The target was a polyketide cyclase from Agromyces.

Target sequence: MRSTGSRLVAAPAAAVRSVLLSPTTLPEWNPAFVALGGAGAAVVGDEHPLTVLGGLRGVFTYTAVQPARVEMEWQVPGLAEWCAWQLEDTPEGTLVVHEVERRGALAVVLGGGTAALPGLRLQRLADVINRRGAGGGPEIEIHT

Starting binder sequence: DFDFFNAALFKFLSKFNPSDAVKLYKFIMMEMKLVIEDEIKKVEEELDEDDEELKEKLKNLKEKKEEIEKAMKKFHNKYKKL

A model of the two together, with the target as the first chain:
Amino acid sequence: MRSTGSRLVAAPAAAVRSVLLSPTTLPEWNPAFVALGGAGAAVVGDEHPLTVLGGLRGVFTYTAVQPARVEMEWQVPGLAEWCAWQLEDTPEGTLVVHEVERRGALAVVLGGGTAALPGLRLQRLADVINRRGAGGGPEIEIHT
Amino acid sequence: DFDFFNAALFKFLSKFNPSDAVKLYKFIMMEMKLVIEDEIKKVEEELDEDDEELKEKLKNLKEKKEEIEKAMKKFHNKYKKL
Repeated sequence: MRSTGSRLVAAPAAAVRSVLLSPTTLPEWNPAFVALGGAGAAVVGDEHPLTVLGGLRGVFTYTAVQPARVEMEWQVPGLAEWCAWQLEDTPEGTLVVHEVERRGALAVVLGGGTAALPGLRLQRLADVINRRGAGGGPEIEIHT
Repeated sequence: DFDFFNAALFKFLSKFNPSDAVKLYKFIMMEMKLVIEDEIKKVEEELDEDDEELKEKLKNLKEKKEEIEKAMKKFHNKYKKL
């Protein structure tokens, strides 16, 4: 089952994309992630050690990196997730569309109960972008 | 209805070693709680004292949160004894 949400983020698409392509800082805003290790660059197919809520360990990868679209996959024992982020420039900021699909035995048991996840993640993404912009000039750069 | 969810979840979790089962249970419950907490926050920001639909929605969300918290506490206490 695939769940979808959208949100207008008050930032340029390049700034939003830069946050999505920073693997080791994803736990700062993606609520499922506690830690994500490995290289700081987003390279399709590179495996990153992942720790999720509750301490379960798994693997995260980027599966697509395109100018207006980023796809990710992760898995832990019993659960796998694919997700996508689509970016569209508008005069007021970036319209971000987020899709989530979970697979595995747990996804069957839960009946796909992911309907609220895109909205939660989009809110957290917008918040982290706003904090970095509203920080007023600290050396915190989403380009690093 | 929660009892059906619990029974199905326990059957699924029996397929994993106990350590992974505990962590997976925590993941599920913590993620559900975060979703509900976010919804509660949004409803509270929009709440008008005359809006009976939002008041009922808020009550239902808080009850769901309490159910999750009770389930997590029961689970924690069970494993604390082990």

All structures and binding effects described here were inferred by computation, and none was measured.

## Variant 1: Leu24 and Ile28

The variant with valine in place of Leu24 and arginine in place of Ile28, modelled with the target, was seemingly a far weaker binder than the starting design, which remained the reference, or best design so far. On the binder's second helix, Val24 kept leucine's contacts with target Leu56 and Leu106. Arg28 gave up isoleucine's contact with target Leu106, instead lying against Leu110 and hydrogen bonding to the Val109 backbone. Binder Phe12 and Phe16 also lost hold of target Leu106 and Gly78, respectively. A charge may have been costly on this hydrophobic patch, but neither replacement was tested alone.

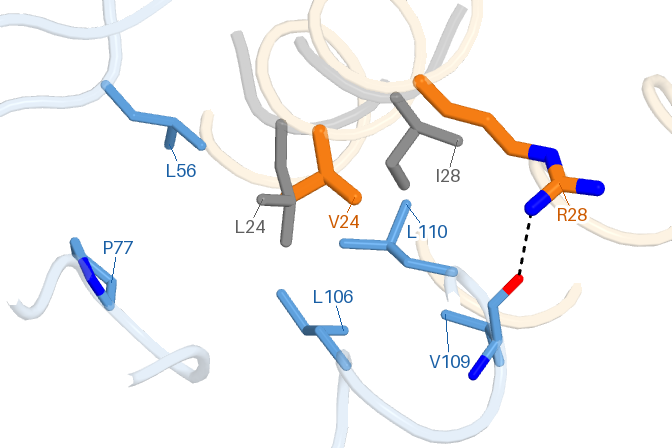
Valine in place of Leu24 and arginine in place of Ile28, with old side chains gray, new ones orange, and target Leu56, Pro77, Leu106, Val109 and Leu110 blue. Here and below, any dashes link polar atoms that lie close in one sampled model; the discussion ignores those that don't recur across predictions.

## Variant 2: Lys23 and Val35

With glutamate in place of Lys23 and alanine in place of Val35, predicted affinity fell sharply, and both replacements were dropped. Lys23 had lain along the target's Gly54 to Leu56 stretch, and Val35 against target Ala116. The variant could not be placed reliably, leaving no new contacts to compare. The charge reversal, the loss of hydrophobic bulk or both could have been responsible.

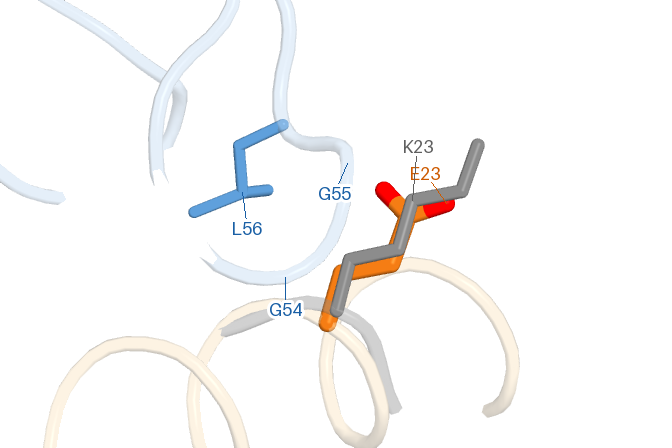
Glutamate in place of Lys23, with target Gly54, Gly55 and Leu56.

## Variant 3: Asp38

As for tyrosine in place of Asp38, the binder ended up binding better in the model. This second-helix aspartate had touched only target Leu120, whereas tyrosine also reached Ala116, Gly119 and Gln123. Binder Val35 gained a contact with target Leu117, and binder Glu39 with target Ala116. A broad ring probably covered this largely nonpolar helical surface better than a short carboxylate, especially where glycine left room for a close approach. This variant became the reference.

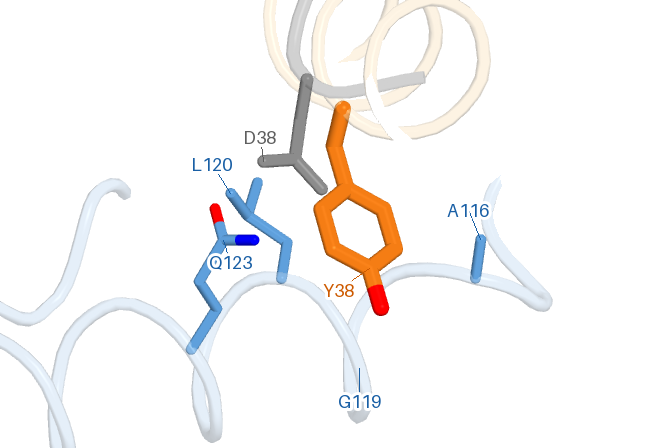
Tyrosine in place of Asp38, with target Ala116, Gly119, Leu120 and Gln123.

## Variant 4: Ile28

Modelled in the complex, the variant with valine in place of Ile28 seemed no different as a binder and was not kept. Valine, also branched and hydrophobic but one carbon smaller, preserved the contacts with target Leu106 and Leu110. Binder Asp20 lost touch with target Leu56 at no apparent cost.

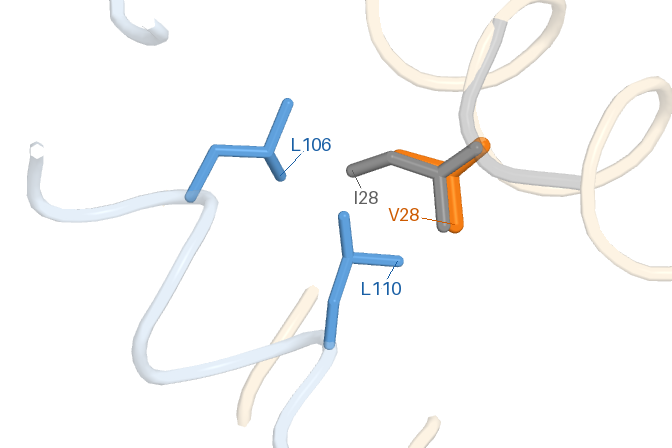
Valine in place of Ile28, with target Leu106 and Leu110.

## Variant 5: Lys57

Computed affinity was maintained with arginine in place of Lys57, and the reference stood. This position lay on the binder's third helix, where neither positively charged side chain made lasting contact with the target.

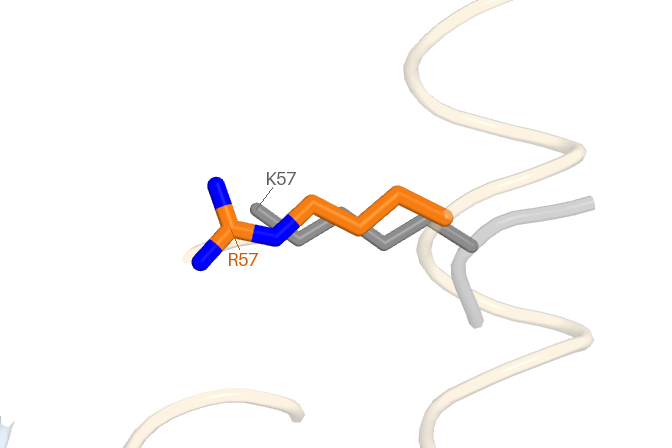
Arginine in place of Lys57, with no target residue near enough to show.

## Variant 6: Lys23 and Tyr38

Given arginine in place of Lys23 and phenylalanine in place of Tyr38, the binder was predicted to bind about as well as before, so neither was adopted. Arg23 followed target Gly54, Gly55 and Leu56 just as lysine had. Phe38 lost target Ala116 but held Gly119, Leu120 and Gln123, suggesting that tyrosine's ring mattered more than its hydroxyl.

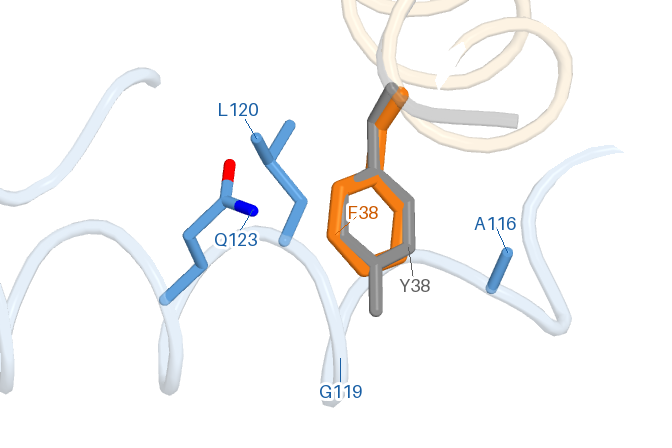
Phenylalanine in place of Tyr38, with target Ala116, Gly119, Leu120 and Gln123.

## Variant 7: Ala21 and Lys23

The variant with glycine in place of Ala21 and arginine in place of Lys23 looked much like the reference in modelled binding and was set aside. Neither residue at binder position 21 steadily touched the target, and Arg23 reproduced lysine's contacts. Glycine can loosen a helix, and binder Val35 did lose target Leu117, but no penalty showed.

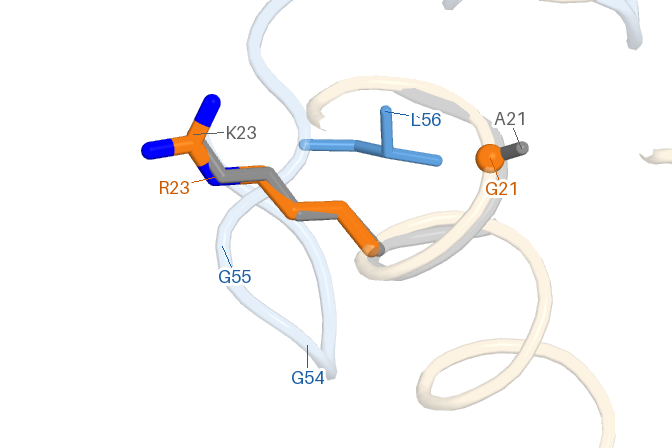
Arginine in place of Lys23 and glycine in place of Ala21, with target Gly54, Gly55 and Leu56.

## Variant 8: Ala8 and Asp20

With arginine in place of Ala8 and asparagine in place of Asp20, predicted affinity increased. Position 8, on the binder's first helix, had no persistent target contact before or after. In the following loop, Asn20 kept aspartate's contact with target Leu56 and added Pro77. Packing shifted elsewhere too: binder Phe16 gained target Ala105, and binder Phe27 traded target Trp74 for Leu56 and Leu106, while binder Phe12 and Val35 lost target Val109 and Leu117, respectively.

A neutral amide may have sat more comfortably than a carboxylate beside leucine and proline, although the two replacements were never separated and neither could claim the gain. Both joined Tyr38 in the new reference.

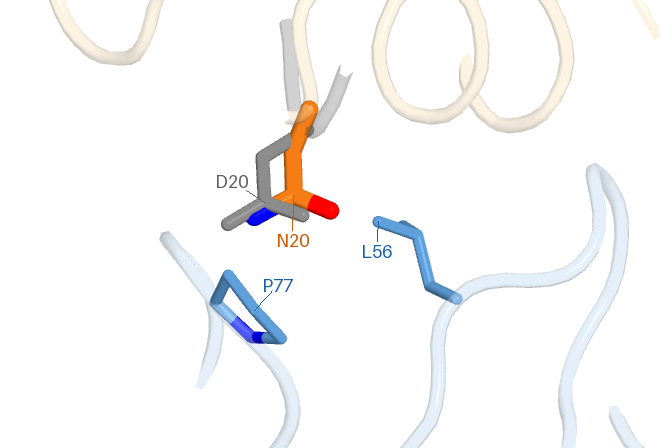
Asparagine in place of Asp20, with target Leu56 and Pro77.

## Variant 9: Lys23 and Lys55

As for arginine in place of Lys23 with glutamate in place of Lys55, computed binding ended up about where it had been, and neither was retained. Arg23 covered the same target stretch as lysine. The charge reversal fell on the binder's third helix, where neither side chain had a steady partner on the target.

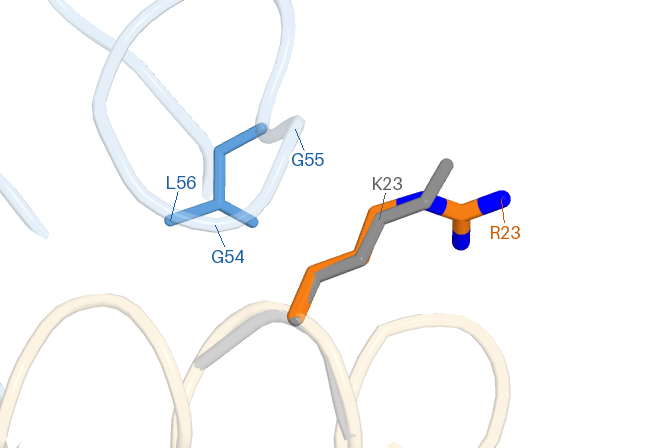
Arginine in place of Lys23, with target Gly54, Gly55 and Leu56.

## Variant 10: Ile28 and Lys57

The modelled variant with valine in place of Ile28 and arginine in place of Lys57 was seemingly no stronger or weaker, leaving the reference unchanged. Ile28 by now touched target Leu106, Val109 and Leu110, whereas valine reached only Val109. Binder Phe12 regained target Val109, perhaps offsetting that loss. Position 57 stayed out of the interface.

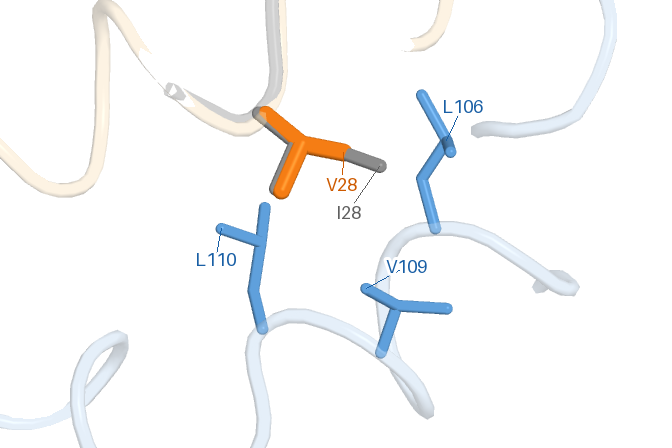
Valine in place of Ile28, with target Leu106, Val109 and Leu110.

## Variant 11: Lys23

Predicted affinity held level with arginine in place of Lys23 alone, and the replacement was not kept. Contacts with target Gly54, Gly55 and Leu56 persisted, and binder Tyr38 picked up target Ala116. Either long, positive side chain apparently suited this glycine-rich surface.

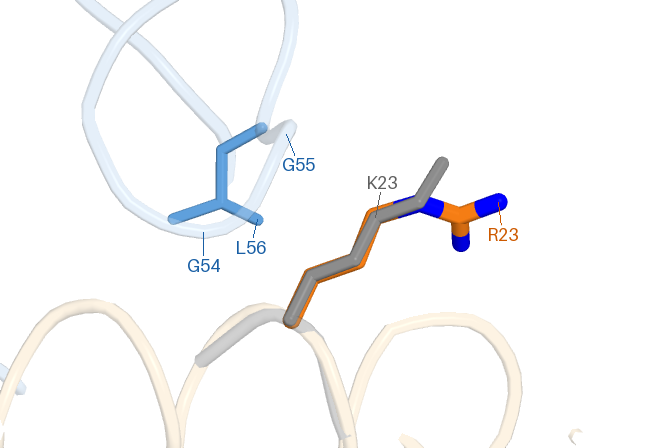
Arginine in place of Lys23, beside target Gly54, Gly55 and Leu56.

## Variant 12: His76

With aspartate in place of His76, the binder came out binding about as well in the model, so histidine stayed. Neither residue, late in the binder's third helix, consistently reached the target, which probably explained the indifference to an added negative charge.

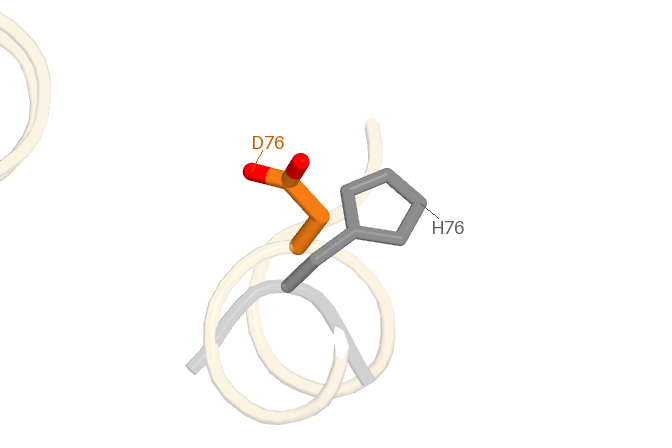
Aspartate in place of His76, with no target residue close enough to draw.

## Variant 13: Ile28

The variant with only valine in place of Ile28, modelled on the current reference, again seemed an equivalent binder and was passed over. Valine lost target Leu106 and Leu110 but kept Val109, while binder Phe12 gained target Val109 and binder Tyr38 gained target Ala116. The interface appeared able to accommodate a slightly smaller hydrophobic residue here.

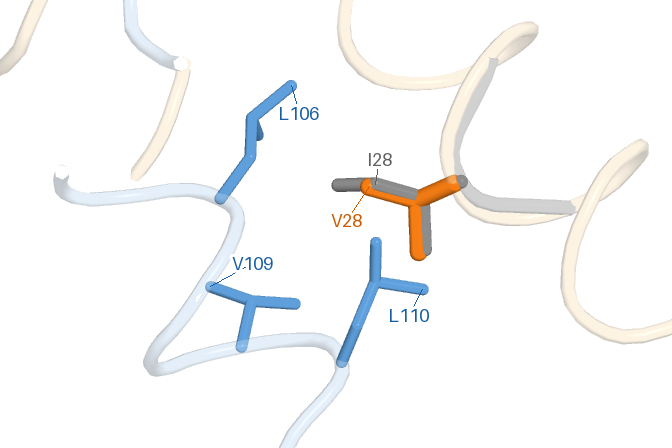
Valine in place of Ile28, beside target Leu106, Val109 and Leu110.

## Variant 14: Lys41 and Lys80

With glutamate in place of Lys41 and proline in place of Lys80, computed affinity was maintained, and neither went forward. On the binder's second helix, Lys41 had both rested against and hydrogen bonded to target Gln123. Glu41 kept just a hydrogen bond, plausible because glutamine's amide can donate as well as accept. Proline tends to break helices, but position 80 lay near the binder's end and had no stable target contact either way.

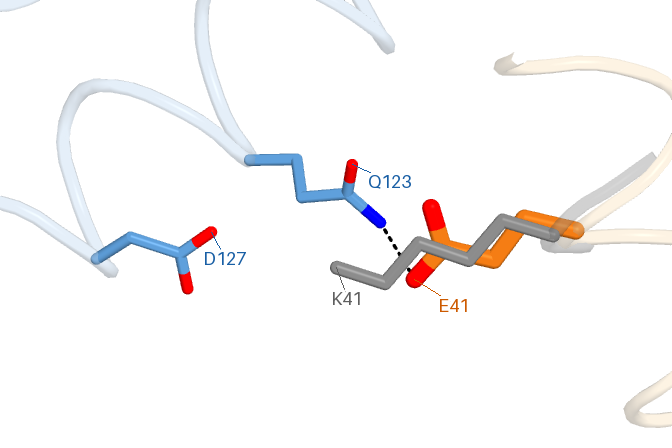
Glutamate in place of Lys41, with target Gln123 and Asp127.

## Variant 15: Lys41

As for glutamate in place of Lys41 by itself, predicted binding ended up much as before, and the reference stood. This time Glu41 only grazed target Gln123, without lysine's hydrogen bond, which suggested that the bond contributed little.

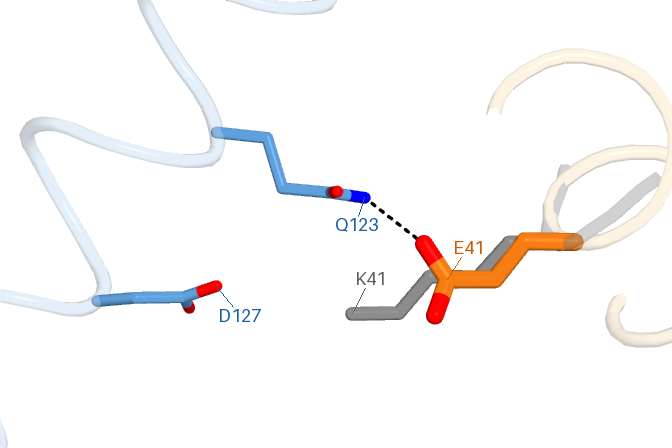
Glutamate in place of Lys41, shown with target Gln123 and Asp127.

## Variant 16: Phe27 and Glu31

The variant with isoleucine in place of Phe27 and tyrosine in place of Glu31 was, as modelled, a far weaker binder and was discarded. Phe27 had nestled among target Val52, Leu53, Leu56, Leu79 and Leu106. One helical turn along, Glu31 had formed a salt bridge with target Arg102 and touched Leu117. No dependable bound arrangement emerged for the variant. Isoleucine may have underfilled the hydrophobic site, and tyrosine offered bulk without a negative charge, but their separate costs remained unknown.

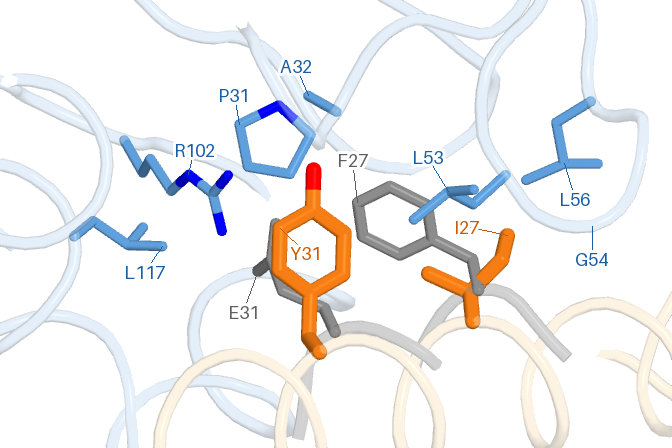
Isoleucine in place of Phe27 and tyrosine in place of Glu31, with target residues including Leu53, Leu56, Arg102 and Leu117.

## Variant 17: Leu24 and Glu31

Predicted affinity was essentially unchanged with methionine in place of Leu24 and aspartate in place of Glu31, so neither was kept. Flexible Met24 retained target Leu56 and Leu106 and added Pro77. The shorter Asp31 still formed the salt bridge with target Arg102, touching Leu110 instead of Leu117. Binder Met32 gained target Leu110, while binder Phe27 lost target Leu106. Preserving both hydrophobic character and the charge pair probably made these shifts tolerable.

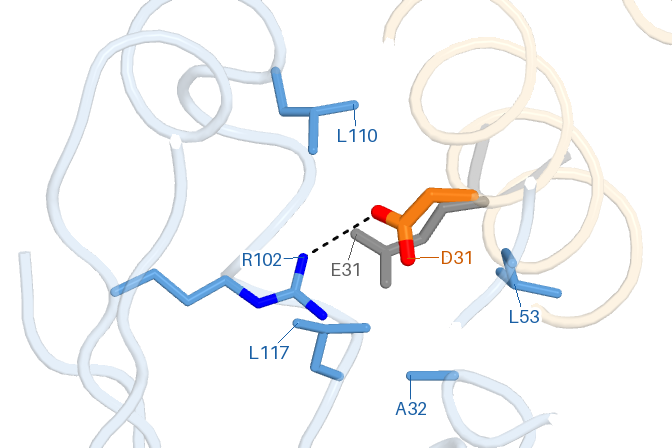
Aspartate in place of Glu31, with target Ala32, Leu53, Arg102, Leu110 and Leu117.

## Variant 18: Met30 and Tyr38

With phenylalanine in place of both Met30 and Tyr38, the binder ended up with about the same predicted binding, and the reference remained. Phe30 kept methionine's contact with target Leu53 and added Gly54, without evident benefit. Phe38 matched tyrosine's contacts with target Gly119, Leu120 and Gln123, again suggesting that the hydroxyl was dispensable.

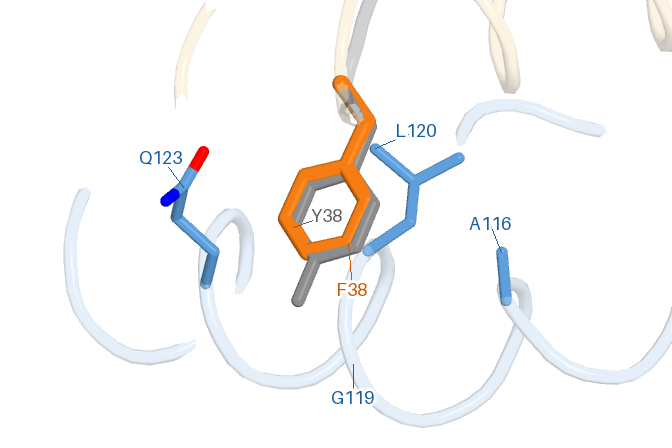
Phenylalanine in place of Tyr38, shown with target Ala116, Gly119, Leu120 and Gln123.

## The final design and what the predictions favored

The best design overall was variant 8, predicted to bind better than the start. It carried arginine in place of Ala8, asparagine in place of Asp20 and tyrosine in place of Asp38.

Final binder sequence: DFDFFNARLFKFLSKFNPSNAVKLYKFIMMEMKLVIEYEIKKVEEELDEDDEELKEKLKNLKEKKEEIEKAMKKFHNKYKKL

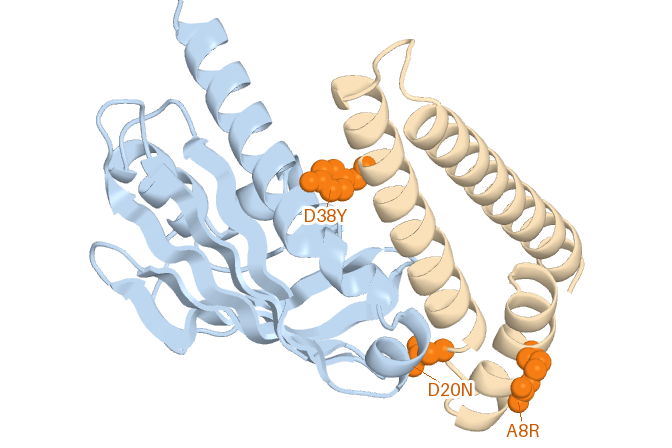
The whole final complex, with the target pale blue, the binder pale orange and the replaced side chains as orange spheres.

The predictions favored a largely hydrophobic interface carried by the binder's second helix, with Phe27 among the target's aliphatic residues and an acid at position 31 paired with target Arg102. Around these, they accepted leucine or methionine at binder position 24, isoleucine or valine at 28, methionine or phenylalanine at 30, and lysine or arginine at 23. The only gain traceable to a single replacement came from an aromatic ring at 38, against target Gly119, Leu120 and Gln123. Binder Asn20 and Arg8 were favored as a pair, while the replacements at 41 and on the third helix made little difference.

The changes to avoid, each disfavored as a pair, were arginine at 28 with valine at 24, glutamate at 23 with alanine at 35, and giving up both the ring at 27 and the acid at 31.